Designing a nanobody against a Mut7-C RNAse domain protein

The target was a Mut7-C RNAse domain-containing protein from Syntrophus.

Target sequence: MSKEENIKFITDINLGKLALRLRILGYDTLFYRGMAGLKFLEKAQEEKRIVLTRKRDLIKRQFQGVIQIVESDRVEKQIEEVLEKLVLEPIPAKYFSICLKCNAPLQEVLKEEILNRVPTYVFDHYSRFMACPQCEAVYWPGTHIQNAWKWIKALHIPTHHH

Starting nanobody, numbered sequentially: DVQLVESGGGLVQPGGSLRLSCAASGRTVSDYAMGWFRQAPGKEREFVVAIDVDGFTKDAVSLEGRFTISRDNAKNTVYLQINSLRPEDTAVYYCASDDDPLGLLMEEPSDYDYWGQGTLVTVSS

Structure prediction before any mutation:
Amino acid sequence: MSKEENIKFITDINLGKLALRLRILGYDTLFYRGMAGLKFLEKAQEEKRIVLTRKRDLIKRQFQGVIQIVESDRVEKQIEEVLEKLVLEPIPAKYFSICLKCNAPLQEVLKEEILNRVPTYVFDHYSRFMACPQCEAVYWPGTHIQNAWKWIKALHIPTHHH
Amino acid sequence: DVQLVESGGGLVQPGGSLRLSCAASGRTVSDYAMGWFRQAPGKEREFVVAIDVDGFTKDAVSLEGRFTISRDNAKNTVYLQINSLRPEDTAVYYCASDDDPLGLLMEEPSDYDYWGQGTLVTVSS
Repeated sequence: MSKEENIKFITDINLGKLALRLRILGYDTLFYRGMAGLKFLEKAQEEKRIVLTRKRDLIKRQFQGVIQIVESDRVEKQIEEVLEKLVLEPIPAKYFSICLKCNAPLQEVLKEEILNRVPTYVFDHYSRFMACPQCEAVYWPGTHIQNAWKWIKALHIPTHHH
Repeated sequence: DVQLVESGGGLVQPGGSLRLSCAASGRTVSDYAMGWFRQAPGKEREFVVAIDVDGFTKDAVSLEGRFTISRDNAKNTVYLQINSLRPEDTAVYYCASDDDPLGLLMEEPSDYDYWGQGTLVTVSS
């Protein structure tokens, strides 16, 4: 298995927006709802996740894995920083494949399966739906997806490995 | 400049209801995630409820569904409906707006960029 097929992240409570951006790109990213400390690192090690944090003092602790300090304070720069420093190229086929609420893989569902789970105007105007089997969230190509595509099209990804 | 102005706070009896308003200027409330937070004396600011650009809402589970967010786009105003008020609901209530144009629902104070000055709700015992 390639390294990129199994790459997983964890962010602390202060990097929630970064976690969601990574999930939009299809990366398994755990949002830890606590202080970045010993238990945070233990969780990352147990699940073999790359640690994303702004707390520099975590480098002093014993940890078997990668800790990437996130230096930017704006999320749009944070995501570019992570992709550049870890030399990652997002895979378009994986975009919008991870639940933004619970980090589980999404599944395409039939329209009749989501009756009464979305507003009537959404049900009437859209035909393709993704659902989270874990938290029951439903997704469609609404405003969130349109905003995400605008961001993805503006995203700078290094391509000069040749 | 973005400004958020809360109103509607006051003294209420236990079991009562109250609706708070957050009038926004300098941005359109439907284009950003909006949230309500509260801070009781001696405590940290805590999440109450939020709404995203697609109209989805999420409330704090510990509040047992007593708090509902809505918005009126024509008035550029966000509301907090509080039902079944309890003495522990006594706090300063803040409206907040997230500057991230993705408009995703966020639950942490550190996720919000603009804050109102707050409105005090006091529930008598």

Every structure and outcome here was computed, and none was confirmed by experiment.

1. The first variant changed the binder's Met106 to Arg and Glu108 to Tyr. Met106 had rested against the target's helical Gly16, Lys17 and Leu20, while Glu108 touched Ile13 and paired with Arg33. The variant was predicted to bind less well than the baseline, here the starting nanobody. Tyr108 kept both partners and added target Phe31, but Arg106 retained only Leu20, suggesting that a positive charge sat poorly beside Lys17.

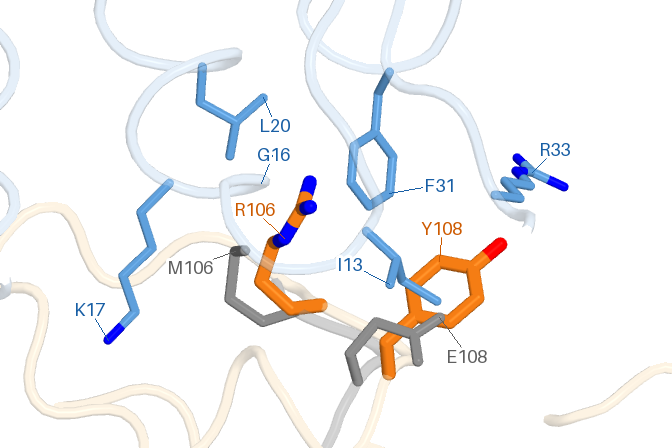
Met106 to Arg and Glu108 to Tyr near target Leu20 and Arg33, with old side chains gray, new ones orange and target residues blue. Only one of the repeated predictions is pictured each time, with dashes for its possible hydrogen bonds; the text goes by what most predictions agree on, which may be fewer bonds.

2. Asp54 to Gly came with Leu102 to Arg. Asp54 had hydrogen-bonded to target Thr143 and His144, and Leu102 had lain against target Arg21, Asn147 and Ala148. Carrying both mutations, the binder was modelled as far weaker than the baseline. No reliable binding arrangement emerged. Removing the hydrogen-bonding side chain or placing a positive charge beside Arg21 could each have been responsible.

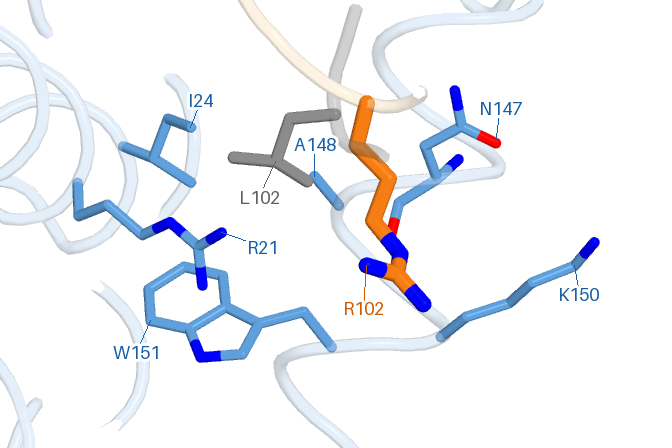
Leu102 to Arg, overlaid on the earlier design's pose, near target Arg21, Asn147 and Ala148.

3. Leu102 to Val and Leu104 to Glu altered two CDR3 leucines, the first beside target Arg21, Asn147 and Ala148, the second against target Leu20, Leu100 and His144. This variant was expected to fall short of the baseline in binding. Val102 reached target Ile24 but lost Ala148. Glu104 gained a hydrogen bond to His144, perhaps too little to repay putting a charge among leucines.

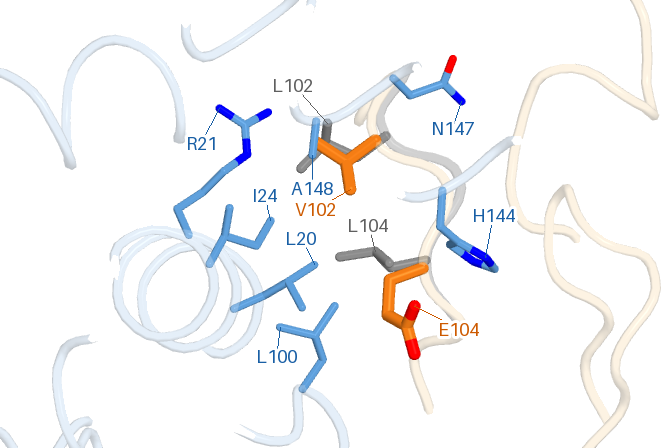
Leu102 to Val and Leu104 to Glu with target Leu20, Ile24, Leu100 and His144.

4. Leu102 to Phe enlarged the side chain beside target Arg21 and Ala148, and Asp111 to Glu lengthened a residue whose backbone bonded to target Lys17. Predicted affinity sank far below the baseline. The binder could not be placed with confidence, possibly because the ring was too bulky to fit against the target's helices.

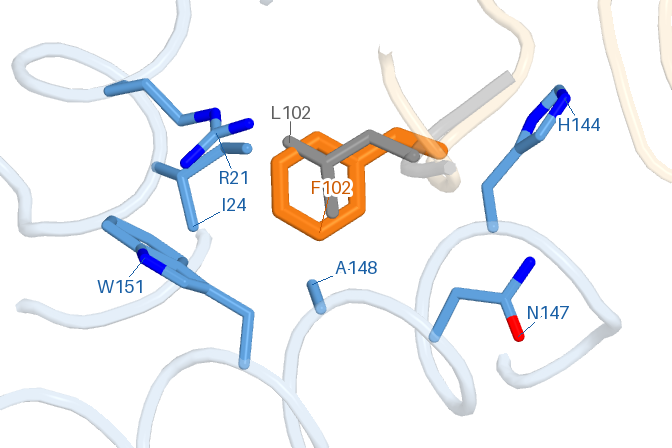
Leu102 to Phe among target Arg21, Ile24, Ala148 and Trp151.

5. Asp52 to Asn and Asp111 to Asn replaced two acids with amides. Asp52 had hydrogen-bonded to target His144, and the Asp111 backbone to target Lys17. In the prediction, the variant behaved as a severely compromised binder. Its position was uncertain. Since both mutations roughly preserved shape, charge or hydrogen-bonding pattern probably mattered at one site or both.

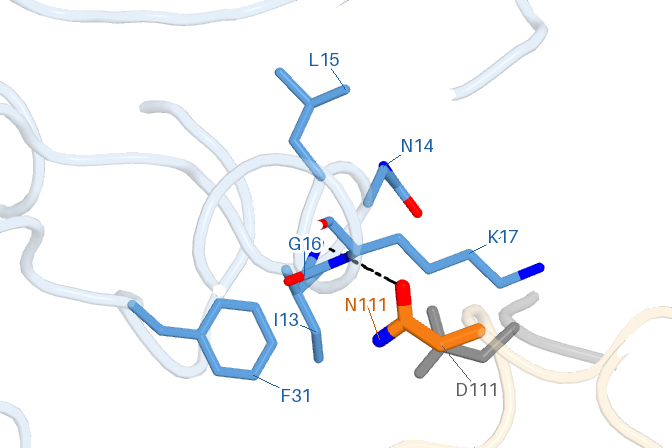
Asp111 to Asn beside target Gly16 and Lys17.

6. Asp98 to Tyr and Asp111 to Ser changed two partners of target Lys17, which they had held through a salt bridge and a backbone hydrogen bond, respectively. The binder was computed to be much weaker than the baseline. There was no dependable complex to inspect, but losing negative charge around the lysine was a plausible cause.

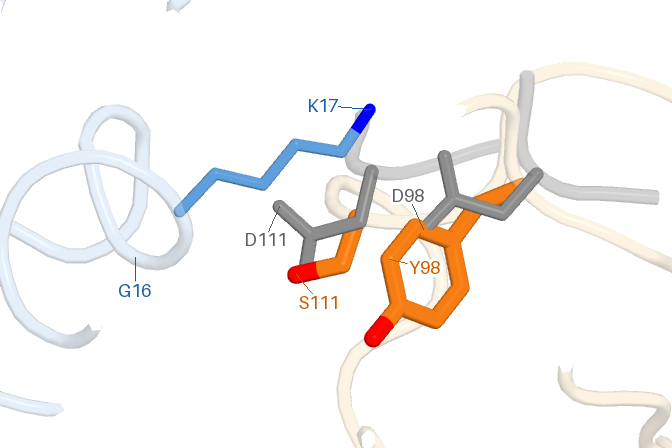
Asp98 to Tyr and Asp111 to Ser around target Gly16 and Lys17.

7. Glu108 to Ile accompanied Asp111 to Trp. Glu108 had contacted target Ile13 and Arg33, and Asp111 had bonded to target Lys17. The variant was expected to bind about as well as the baseline and was not kept. Ile108 touched target Ile13 and Phe31, while Trp111 preserved the backbone bond and covered Gly16, Lys17 and Leu20. This packing may have offset the lost Arg33 salt bridge, lost contacts at binder Leu102 and Leu104, and binder Asp100 approaching the like-charged target Glu76.

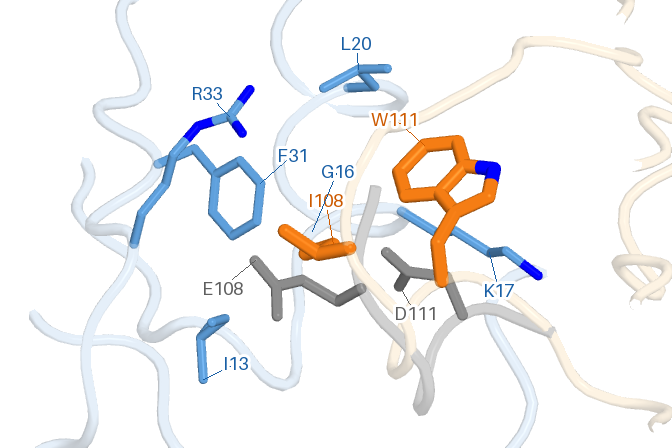
Glu108 to Ile and Asp111 to Trp with target Ile13, Lys17, Leu20 and Phe31.

8. Asp54 to Tyr replaced the acid bonded to target Thr143 and His144, and Leu104 to Thr shortened the side chain against target Leu20, Leu100 and His144. Modelled affinity fell far below the baseline. No convincing pose was found, so lost hydrogen bonds and reduced hydrophobic packing both remained possible explanations.

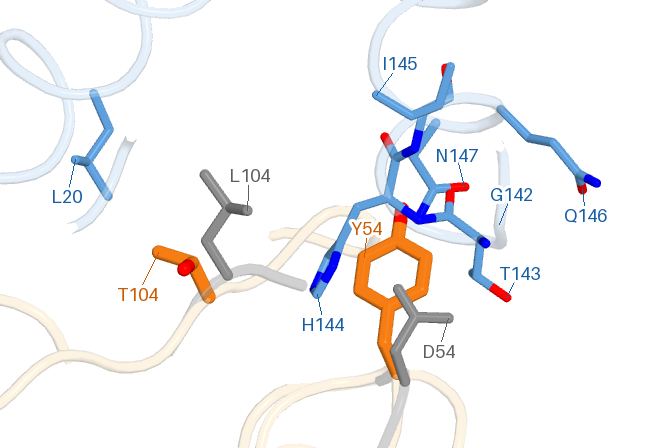
Asp54 to Tyr and Leu104 to Thr, overlaid on the earlier design's pose, near target Leu20, Thr143 and His144.

9. Asp98 to Glu lengthened a salt-bridge partner of target Lys17, while Leu102 to Phe again changed the residue beside target Arg21 and Ala148. The variant was predicted to be a far poorer binder. Its placement was unresolved. Both Phe102 variants had now fared badly, which cast suspicion on the ring, though neither tested it alone.

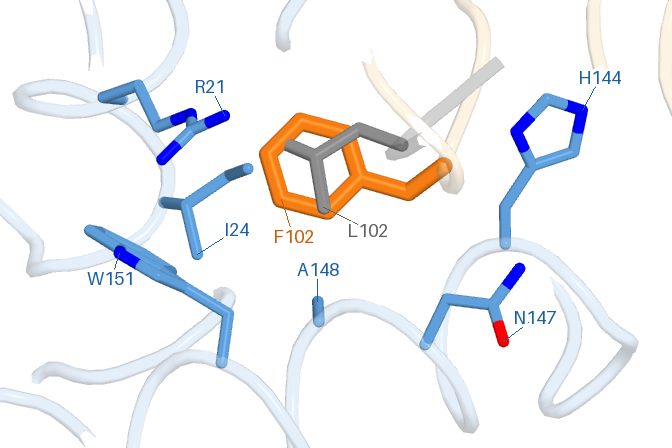
Leu102 to Phe near target Arg21, Asn147 and Trp151.

10. Gly103 to Glu was paired with Leu104 to Met. The glycine backbone had bonded to target His144, which Leu104 also touched, along with target Leu20 and Leu100. With these mutations, the binder was modelled as much weaker than the baseline. It had no well-defined pose, perhaps because the loop had little room for a side chain at position 103.

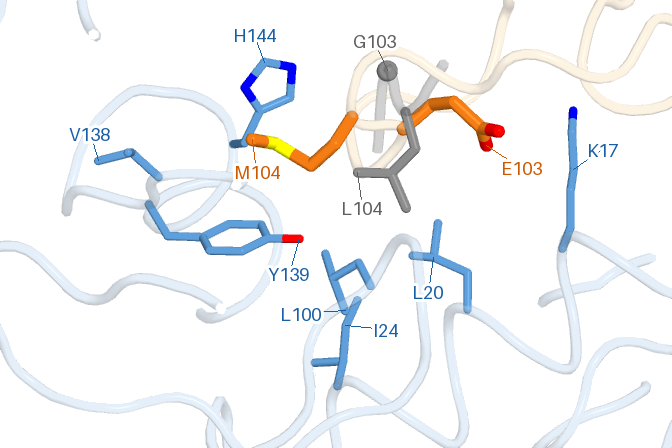
Gly103 to Glu and Leu104 to Met among target Leu20, Leu100 and His144.

11. Asp54 to Glu came with Ser110 to His. Asp54 had bonded to target Thr143 and His144, whereas Ser110 only grazed target Ile13 and Asn14. The variant was expected to far surpass the baseline in binding, and it became the new baseline. Glu54 kept the bonds to the Thr143 and His144 backbone, while His110 bonded to the Ile13 backbone and leaned on Asn14. Binder Asp113 gained a salt bridge to target Arg74 as Glu108 lost its own to Arg33. Longer reach at either mutated site may have improved the fit.

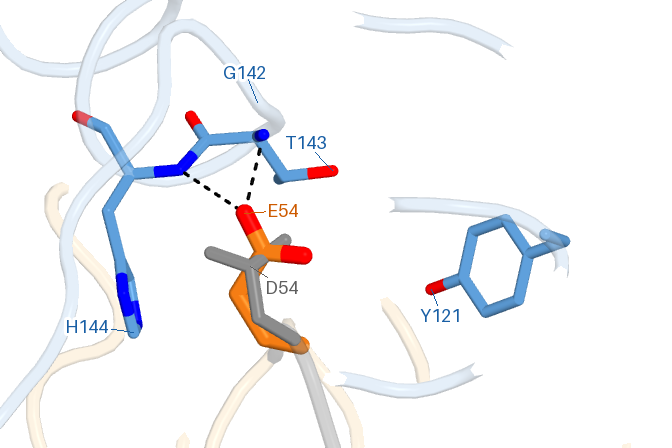
Asp54 to Glu with target Tyr121, Gly142, Thr143 and His144.

12. On this baseline, Asp52 to Leu and Asp113 to Gly replaced acids that had engaged target His144 and Arg74, respectively. Computed affinity dropped far below the baseline. No trustworthy complex emerged. Together with the earlier Asn52 variant, this suggested that His144 favored an acidic partner, although the loss of Asp113 could also have contributed.

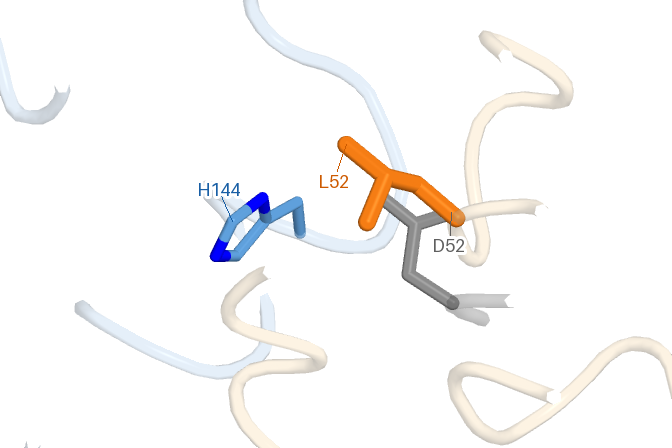
Asp52 to Leu beside target His144.

13. Asp98 to Ser and Asp100 to Asn neutralized residues that had formed salt bridges with target Lys17 and Arg21. In the model, the variant behaved as a greatly weakened binder. It could not be positioned reliably, consistent with this positively charged helix needing acids opposite it.

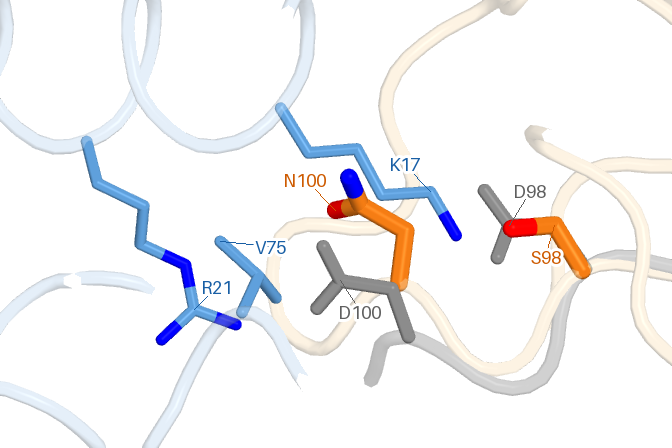
Asp98 to Ser and Asp100 to Asn, overlaid on the earlier design's pose, near target Lys17 and Arg21.

14. Phe56 to Met and Lys58 to Glu both lay in CDR2. Phe56 had rested on target Trp140, and Lys58 had no consistent partner. Carrying both, the binder was predicted to be stronger than the baseline and replaced it. Met56 touched target Pro119 as well as Trp140, and Glu58 formed a salt bridge with target Lys101. Binder Glu54 added contacts with target Tyr121 and Trp140. These gains apparently outweighed the loss of salt bridges from binder Asp99 and Asp113 to target Arg74.

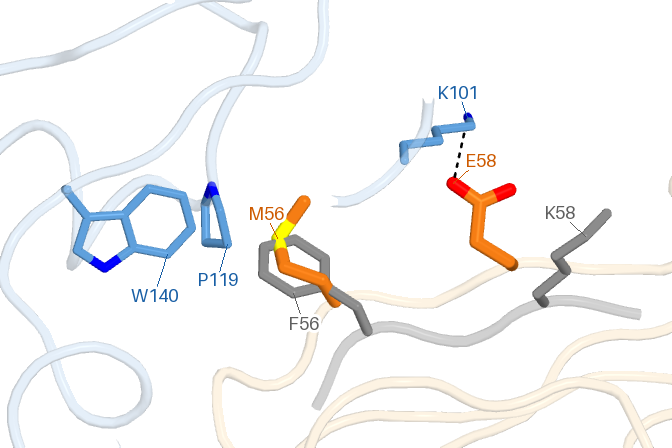
Phe56 to Met and Lys58 to Glu with target Lys101, Pro119 and Trp140.

15. Glu54 to Leu was combined with Glu107 to Tyr. Glu54 had hydrogen-bonded to target Tyr121, Trp140, Thr143 and His144, and Glu107 had paired with target Arg33. The variant was expected to fall far short of the baseline in binding. Leu54 touched target Tyr139, Trp140 and His144 without hydrogen bonds, and Tyr107 lay against Phe31 and Arg33. Binder Met56 left Pro119 and Trp140, while Glu58 paired with Arg33, suggesting that the nanobody had shifted after losing polar anchors.

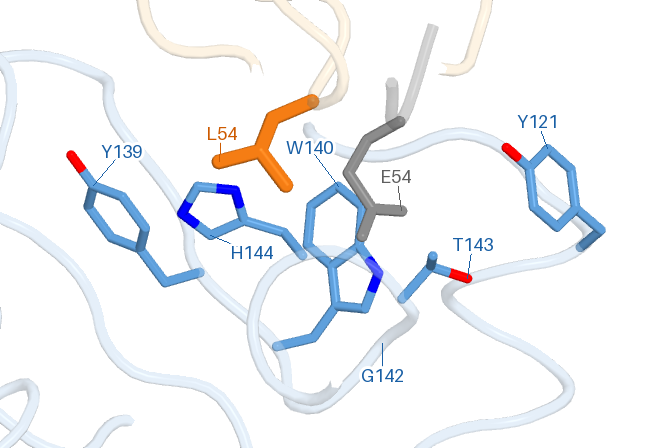
Glu54 to Leu near target Tyr139, Trp140, Thr143 and His144.

The best design was variant 14, carrying Asp54 to Glu, Phe56 to Met, Lys58 to Glu and Ser110 to His. It was predicted to bind far better than the starting nanobody, with a confidently modelled interface.

Final sequence: DVQLVESGGGLVQPGGSLRLSCAASGRTVSDYAMGWFRQAPGKEREFVVAIDVEGMTEDAVSLEGRFTISRDNAKNTVYLQINSLRPEDTAVYYCASDDDPLGLLMEEPHDYDYWGQGTLVTVSS

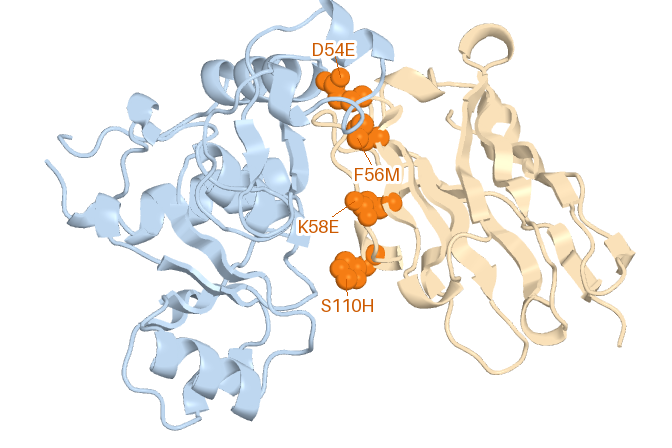
The final complex, with the target pale blue, the binder pale orange and the mutated side chains as orange spheres.

Because mutations came in pairs, preferences at single positions remained inferences. The predictions favored binder acids facing the target's polar and basic sites: Asp52 at His144, Glu54 at the Thr143 and His144 backbone, Glu58 at Lys101, and Asp98 and Asp100 at Lys17 and Arg21. They also favored keeping the binder's nonpolar Leu102, Gly103, Leu104 and Met106 against the helices, with a flexible Met56 on target Trp140 and a hydrogen-bonding His110 at target Ile13. Binder positions 108 and 111 tolerated a hydrophobic pair without gain. The changes to avoid, by these predictions, were removing the acids at 52, 54, 98 and 100, and adding charge or bulk at 102 to 104 or at 106.